# Editing a minibinder against a Flavobacteriales acetyltransferase

The target is an acetyltransferase from Flavobacteriales.

Target sequence: MKLQFKLHRGAYVYSSLNTNLFSEDEILFSFKEKEGNTFLVLEAIAKNYNVSYNQLWALISVENITSLSATGITAHISGVLSQENIPCNMIAAFHHDYLLVPLESAEKAMSVLSK

Starting minibinder: NILRNLPSILIEPGDKSLEEILEEAEEAKEAAKEEGVTDPEAIEQLDKMIEAVEKGDYDAAIVALLRFYRAAGYPREYPLDILLGSASQ

Predicted structure:
Amino acid sequence: MKLQFKLHRGAYVYSSLNTNLFSEDEILFSFKEKEGNTFLVLEAIAKNYNVSYNQLWALISVENITSLSATGITAHISGVLSQENIPCNMIAAFHHDYLLVPLESAEKAMSVLSK
Amino acid sequence: NILRNLPSILIEPGDKSLEEILEEAEEAKEAAKEEGVTDPEAIEQLDKMIEAVEKGDYDAAIVALLRFYRAAGYPREYPLDILLGSASQ
Repeated sequence: MKLQFKLHRGAYVYSSLNTNLFSEDEILFSFKEKEGNTFLVLEAIAKNYNVSYNQLWALISVENITSLSATGITAHISGVLSQENIPCNMIAAFHHDYLLVPLESAEKAMSVLSK
Repeated sequence: NILRNLPSILIEPGDKSLEEILEEAEEAKEAAKEEGVTDPEAIEQLDKMIEAVEKGDYDAAIVALLRFYRAAGYPREYPLDILLGSASQ
């Protein structure tokens, strides 16, 4: 399997809020949980709303268009990054897969994934 | 298109000076006016974006630019350029 990765500019943060503070066009990803709604937004946007966060993330896209039913992609990516002790948060969207890695690990993650 | 390029400059200025970034922001404001943007909220957000750049507060400038796109009714591709940070590759 030959995957192509793209590192996006910017720093992203996760937050958990009981009430949505963001406009729809400010939210990259959201997920409803019992404890609150998860929101993934640019750090700039979180700062604008004084929303707390404790970790900066980099966004990497898998440029290959993959089936939602495909197998092995998540295991491959997470396995490669795990060998380098790089945390990875996978997001499976309709057209592409995306992953979040710690911002300070972005360059290393891209290097490891591109091998 | 200066309006499509400004977000990447604000997100990762690199070694551009504040003066260079402000010039780009002013050009973007003029381009919006030439495209016929007259909505008062949109104009207010452009002015806020310029003010933020003048202060070197690029985070505030990014938010103002997002609000400008919304108020002026730009296609979804414009805010997405901000959210996805104009890919580096």

All structures and binding changes here are a computer model's predictions, not observations.

## Helices 4 and 5 and the binder's tail

The first trial is L66K, in the binder's helix 4, where Leu66 packs against the target's Ile45. With this edit, the complex is predicted to be far less stable. The model cannot place the variant with confidence, so there are no reliable contacts to read. A charged lysine may be a poor neighbor for hydrophobic Ile45.

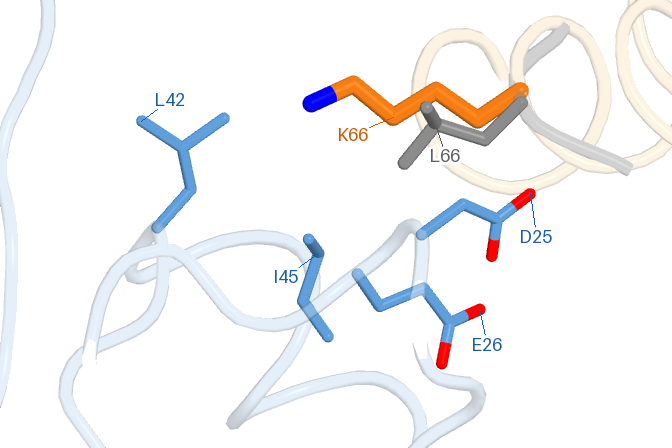
L66K laid onto the earlier pose near Asp25, Glu26, Leu42 and Ile45, with the old side chain gray, the new one orange and target residues blue. Each close-up shows one of several predicted models, with close polar atoms joined by dashes; a bond that most other predictions lack is treated as absent in the text.

L66Y replaces the same leucine, the partner of the target's Ile45, with an aromatic ring. It is worth a look because it sharply impairs predicted binding. Tyr66 lies against the target's Asp25 and Glu26 and hydrogen-bonds to the Asp25 backbone, but leaves Ile45. The ring probably fits the space less well than leucine.

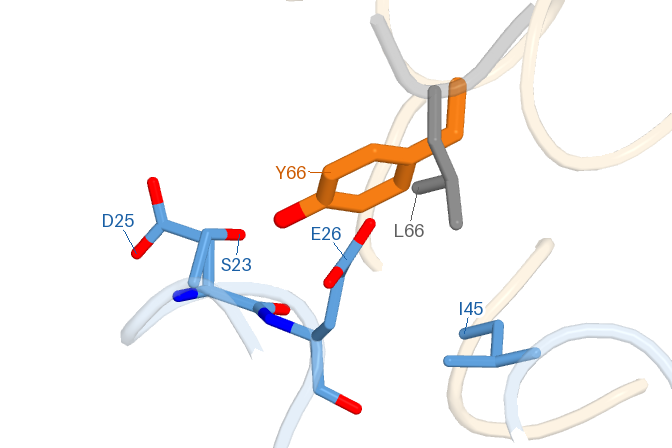
L66Y with the target's Ser23, Asp25, Glu26 and Ile45.

Q89M changes the binder's last residue, a glutamine with no lasting target contact. The takeaway is that predicted binding holds about steady. Met89 finds no stable partner either, which likely explains the indifference. The starting design remains the current lead.

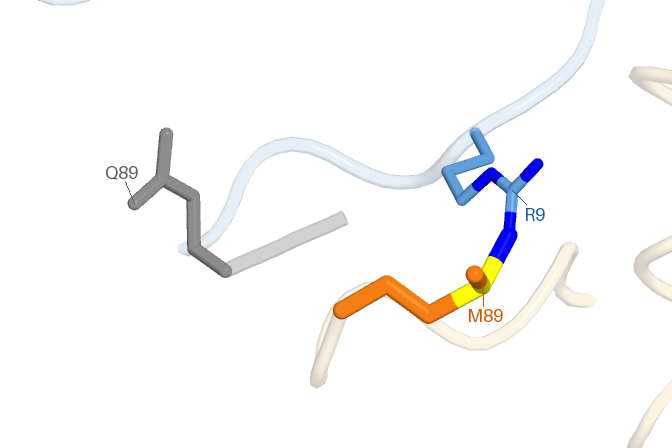
Q89M near the target's Arg9, with the old binder laid onto the new pose.

L83R sits in helix 5, where Leu83 packs on the target's Glu26 and hydrogen-bonds through its backbone to Tyr12. If the binder takes this edit, the modelled complex is much less stable. Arg83 keeps that bond, lies along target residues Asp25 to Leu28, and bonds to the backbones of Glu24 and Ile27. Those contacts may not repay the cost of partly burying a charge.

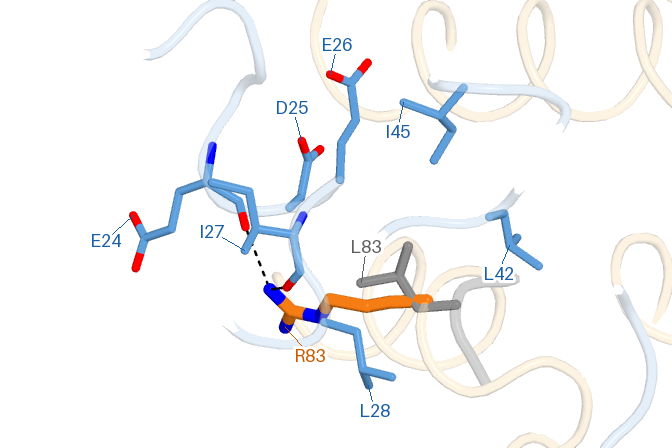
L83R with target residues Glu24 to Leu28, Leu42 and Ile45.

S86D is in the tail, the loop after helix 5, where Ser86 only grazes the target's Arg9. The edit merits attention because it improves predicted binding. Asp86 packs against the target's Lys6 and forms a salt bridge with it, the likely source of the gain. Elsewhere, binder Ser8 settles against Arg9, Glu12 trades its Arg9 salt bridge for a bond to the target's Gly10 backbone, and Leu66 loosens from Ile45. The S86D design becomes the current lead.

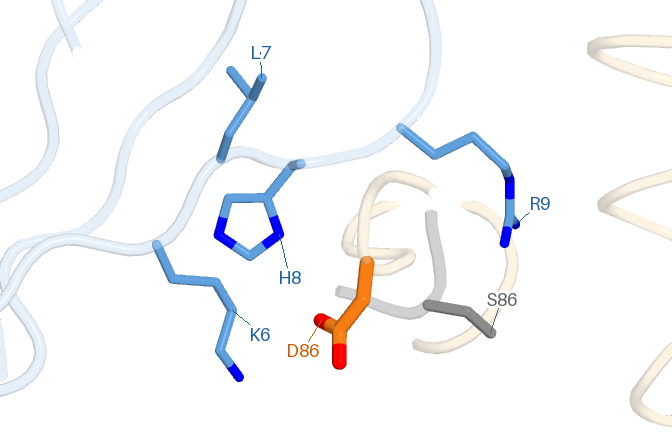
S86D with the target's Lys6, Leu7, His8 and Arg9.

## Helix 4 and the tail beside the target's Leu7

L66M returns to Leu66, which in the current lead only brushes the target's Asp25, Glu26 and Ile45. The upshot is that predicted binding deteriorates. Met66 packs on Glu26 and Ile45, while binder Ser8 and Glu12 lose their newly gained contacts. Leucine's branched shape may matter more than closer contact.

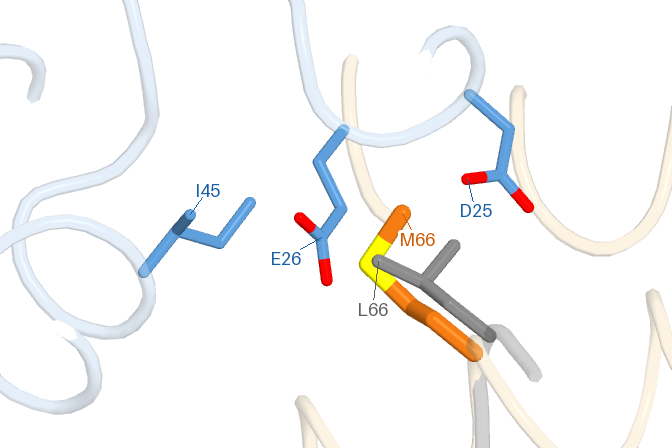
L66M with the target's Asp25, Glu26 and Ile45.

A87V enlarges the tail's Ala87, which packs on the target's Leu7 and shares a backbone-to-backbone hydrogen bond with it. Given this edit, the complex is expected to be less stable. Val87 loses both interactions and merely skims the target's Arg9. A larger side chain probably stops the two backbones from meeting.

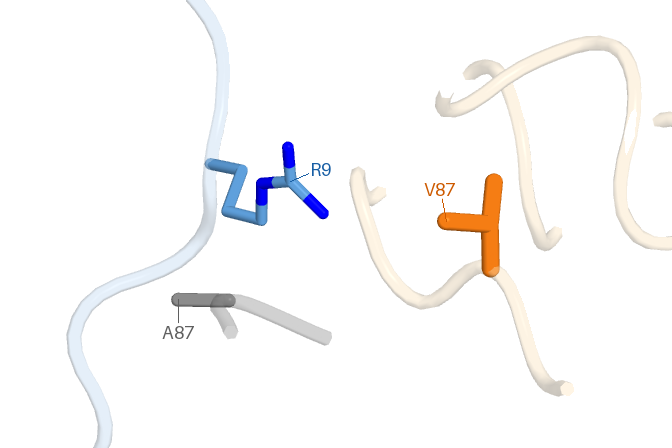
A87V near the target's Arg9, with the old binder laid onto the new pose.

A60V makes the same swap in helix 4, where Ala60 lies just within reach of the target's Asn48. This edit impairs computed binding. Val60 is no more engaged with Asn48, and the contacts do not explain the drop, though valine generally suits helices less well than alanine.

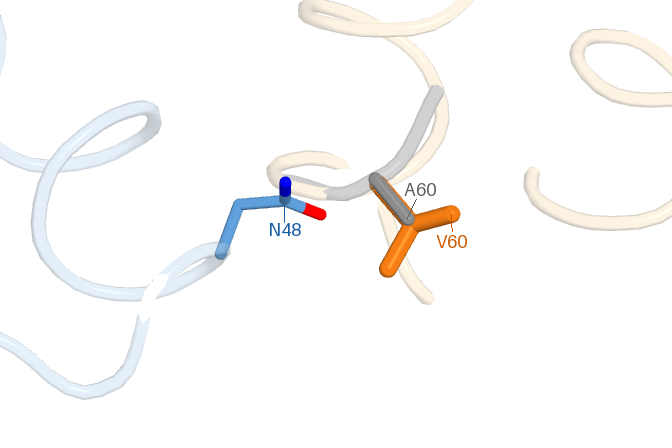
A60V with the target's Asn48.

L66W puts the largest side chain where Leu66 lightly touches the target's Asp25, Glu26 and Ile45. The takeaway is a steep fall in predicted binding. Trp66 packs against these residues and hydrogen-bonds to Asp25, but binder Arg67 loses its bond to the target's Tyr49. The bulk may be nudging helix 4 out of place.

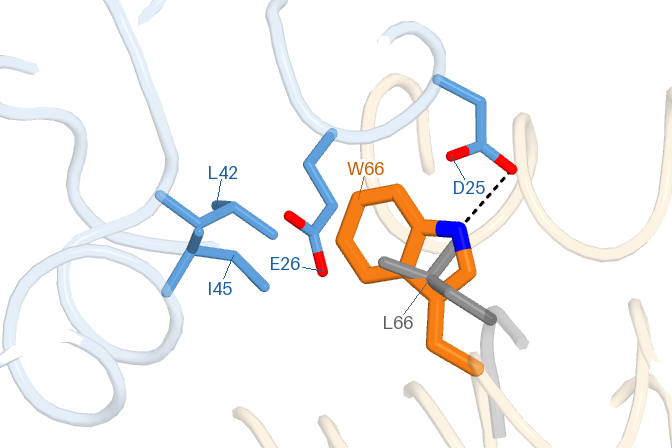
L66W with the target's Asp25, Glu26, Leu42 and Ile45.

## Around the target's Lys6, His8 and Arg9

S8Y is in the binder's helix 1, where Ser8 packs on and hydrogen-bonds to the target's Arg9. Once the binder carries it, the predicted complex is less stable. Tyr8 keeps the packing but not the bond, and binder Glu12 and Asp81 lose contacts with Arg9 too. The ring seems to disturb the arrangement around that arginine.

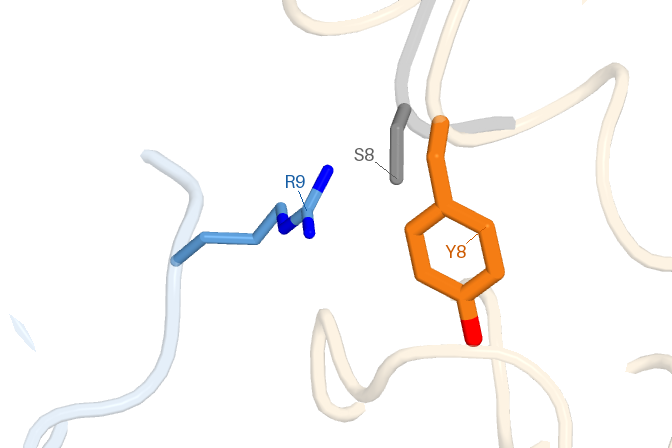
S8Y with the target's Arg9.

A87Q tries a longer, polar residue at Ala87, whose packing and backbone bond tie the tail to the target's Leu7. It is worth examining because it weakens modelled binding. Like valine, Gln87 leaves Leu7 and only grazes the target's Arg9. Such different replacements behaving alike suggests that size is the issue.

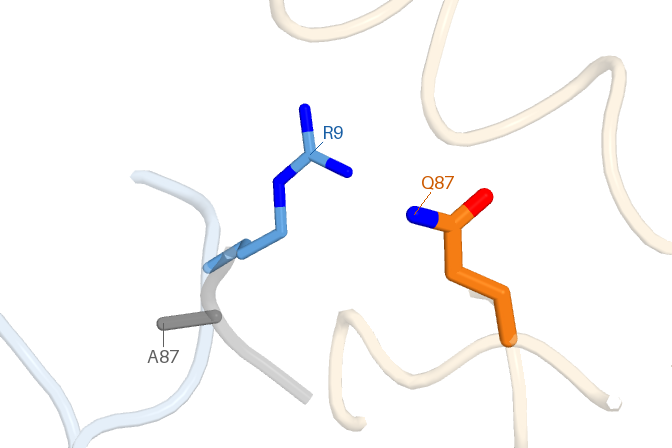
A87Q near the target's Arg9, with the old binder laid onto the new pose.

L84F alters the start of the tail, where Leu84 packs on the target's His8 and Leu28 and makes a backbone hydrogen bond to His8. In short, predicted binding declines. Phe84 keeps all this and also reaches the target's Leu59 and Tyr98, but binder Asp81 loses its backbone bond to Arg9. Accommodating the ring may shift the neighboring chain.

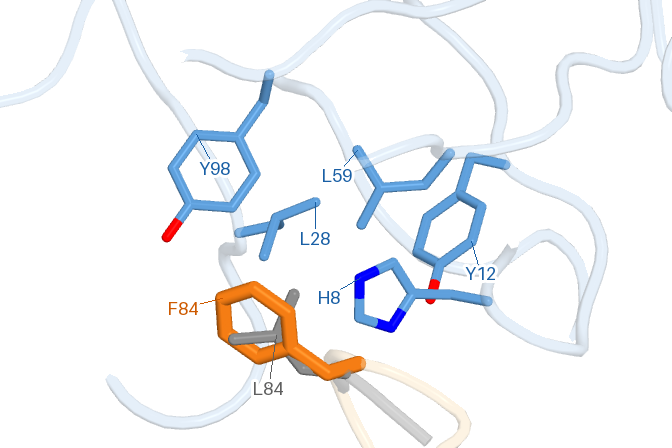
L84F with the target's His8, Tyr12, Leu28, Leu59 and Tyr98.

D86N removes the charge from Asp86, which packs on and forms a salt bridge with the target's Lys6. Assuming the binder acquires it, the complex is predicted to be far less stable. Asn86 holds no persistent target contact. Since the two side chains are nearly the same shape, the charge very likely matters.

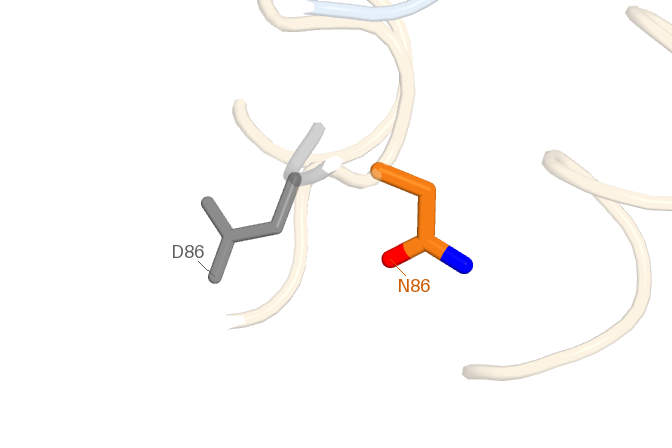
D86N with the old binder laid onto the new pose and no target residue close enough to draw.

I11M is in helix 1, where Ile11 rests against the target's Arg9. The edit is worth a look because it strengthens predicted binding. Met11 keeps Arg9 and extends to the target's Leu42, so its longer, flexible chain plausibly adds useful hydrophobic packing. Binder Arg67 also gains a salt bridge with the target's Glu26, while Ser8 lets go of Arg9. This design, carrying S86D and I11M, becomes the current lead.

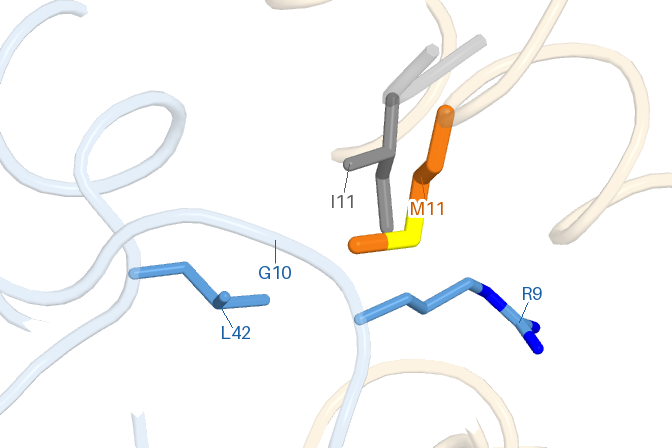
I11M with the target's Arg9, Gly10 and Leu42.

## Along helix 5, the tail and helix 4

L83V shortens Leu83, whose clear contact in the current lead is its backbone bond to the target's Tyr12. The takeaway is that computed binding worsens. Val83 retains the bond and packs on the target's Glu26 and Leu28, but binder Asp81 and Gly85 lose backbone bonds to Arg9 and His8, respectively. Branching so close to the backbone may distort this stretch.

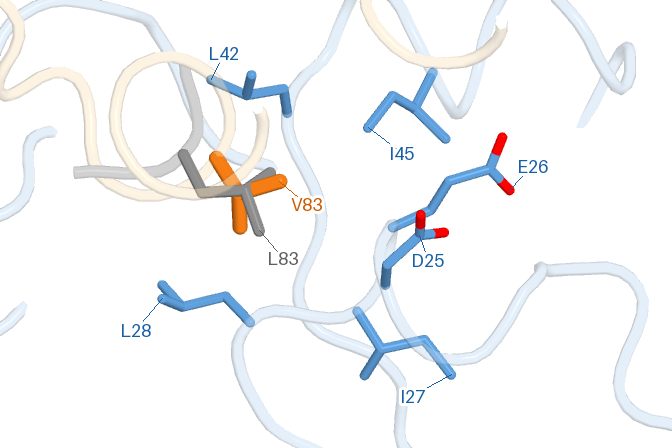
L83V with target residues Asp25 to Leu28, Leu42 and Ile45.

D86E lengthens Asp86, which now pairs its salt bridge to the target's Lys6 with a backbone bond to Arg9. With this edit, the expected result is a less stable complex. Glu86 loses Lys6 and barely reaches Arg9. Charge alone appears insufficient, and aspartate's shorter length probably places it better.

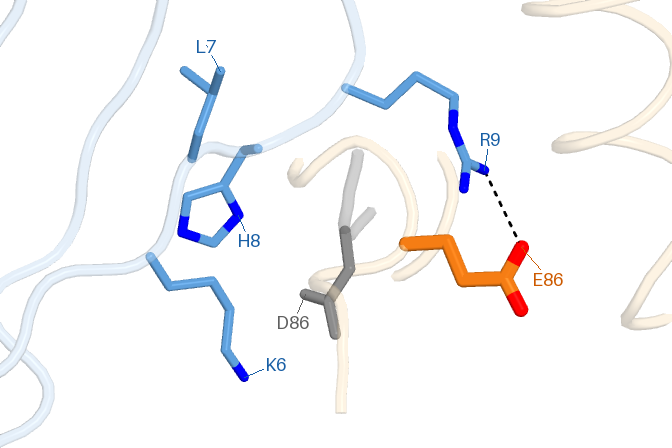
D86E with the target's Lys6, Leu7, His8 and Arg9.

L66T puts a small polar residue where Leu66 now packs on the target's Glu26. This edit severely impairs predicted binding. Thr66 only skims Asp25 and Glu26, binder Arg70 loses its bond to the target's Ser23, and Met11 comes off Leu42. Threonine is probably too small and polar to fill leucine's place.

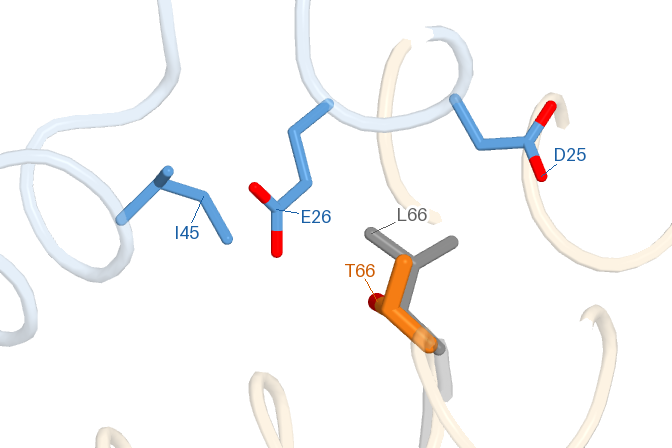
L66T with the target's Asp25, Glu26 and Ile45.

V63M changes Val63 in helix 4, which packs on the target's Ala44, Ile45 and Asn48. The upshot is weaker predicted binding. Met63 has the same partners, but binder Arg67 loses its links to the target's Glu26 and Tyr49, with Arg70 taking over the Glu26 salt bridge. The longer chain may crowd Arg67, a helical turn away.

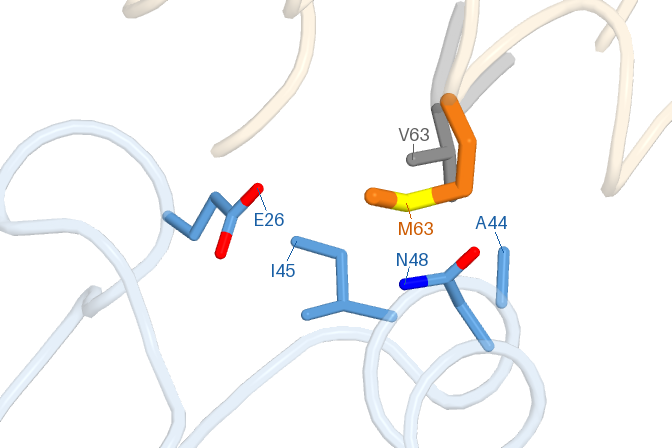
V63M with the target's Glu26, Ala44, Ile45 and Asn48.

L83M offers an unbranched replacement for Leu83, which bonds through its backbone to the target's Tyr12. If the binder adopts it, the modelled complex is about as stable as before. Met83 keeps the bond and packs on the target's Glu26, Leu28, Leu42 and Ile45. It seems a tolerable stand-in, but the extra packing brings no clear gain, so the current lead keeps leucine.

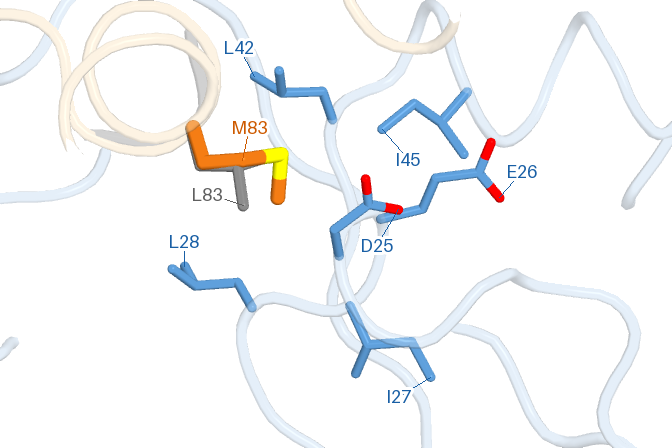
L83M with target residues Asp25 to Leu28, Leu42 and Ile45.

## The interface as a whole

The best design carries S86D and I11M. It is predicted to bind far better than the starting design, with a confidently modelled interface.

Final sequence: NILRNLPSILMEPGDKSLEEILEEAEEAKEAAKEEGVTDPEAIEQLDKMIEAVEKGDYDAAIVALLRFYRAAGYPREYPLDILLGDASQ

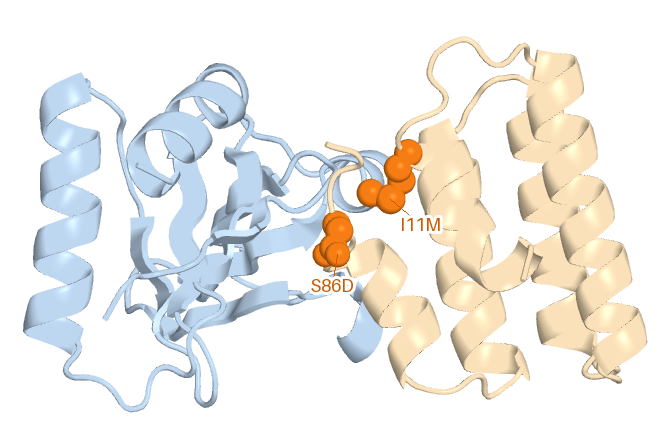
The final complex, with the target pale blue, the binder pale orange and the side chains changed from the start as orange spheres.

The predictions favor a binder whose residues 81 and 83 to 87 make backbone hydrogen bonds to the target's Leu7, His8, Arg9 and Tyr12. Along that stretch, they prefer aspartate at 86 for the target's Lys6, small alanine at 87, leucine at 84, and leucine or methionine at 83. In helix 1, they favor methionine at 11, reaching the target's Leu42, and serine over tyrosine at 8.

In helix 4, they favor alanine at 60, compact valine at 63 against the target's Ala44, Ile45 and Asn48, and leucine at 66, where every replacement tried lowers predicted binding. The binder's Asp59, Arg67 and Arg70 form modelled salt bridges with the target's Lys47, Glu26 and Asp25, respectively, though no trial edits them.

The predictions argue against positive charge at 66 or 83, valine at 83, aromatic rings at 8, 66 or 84, larger residues at 87, and a neutral or longer substitute for Asp86. Added contacts often come with weaker predicted binding, so this target appears to want side chains that fit without disturbing their neighbors.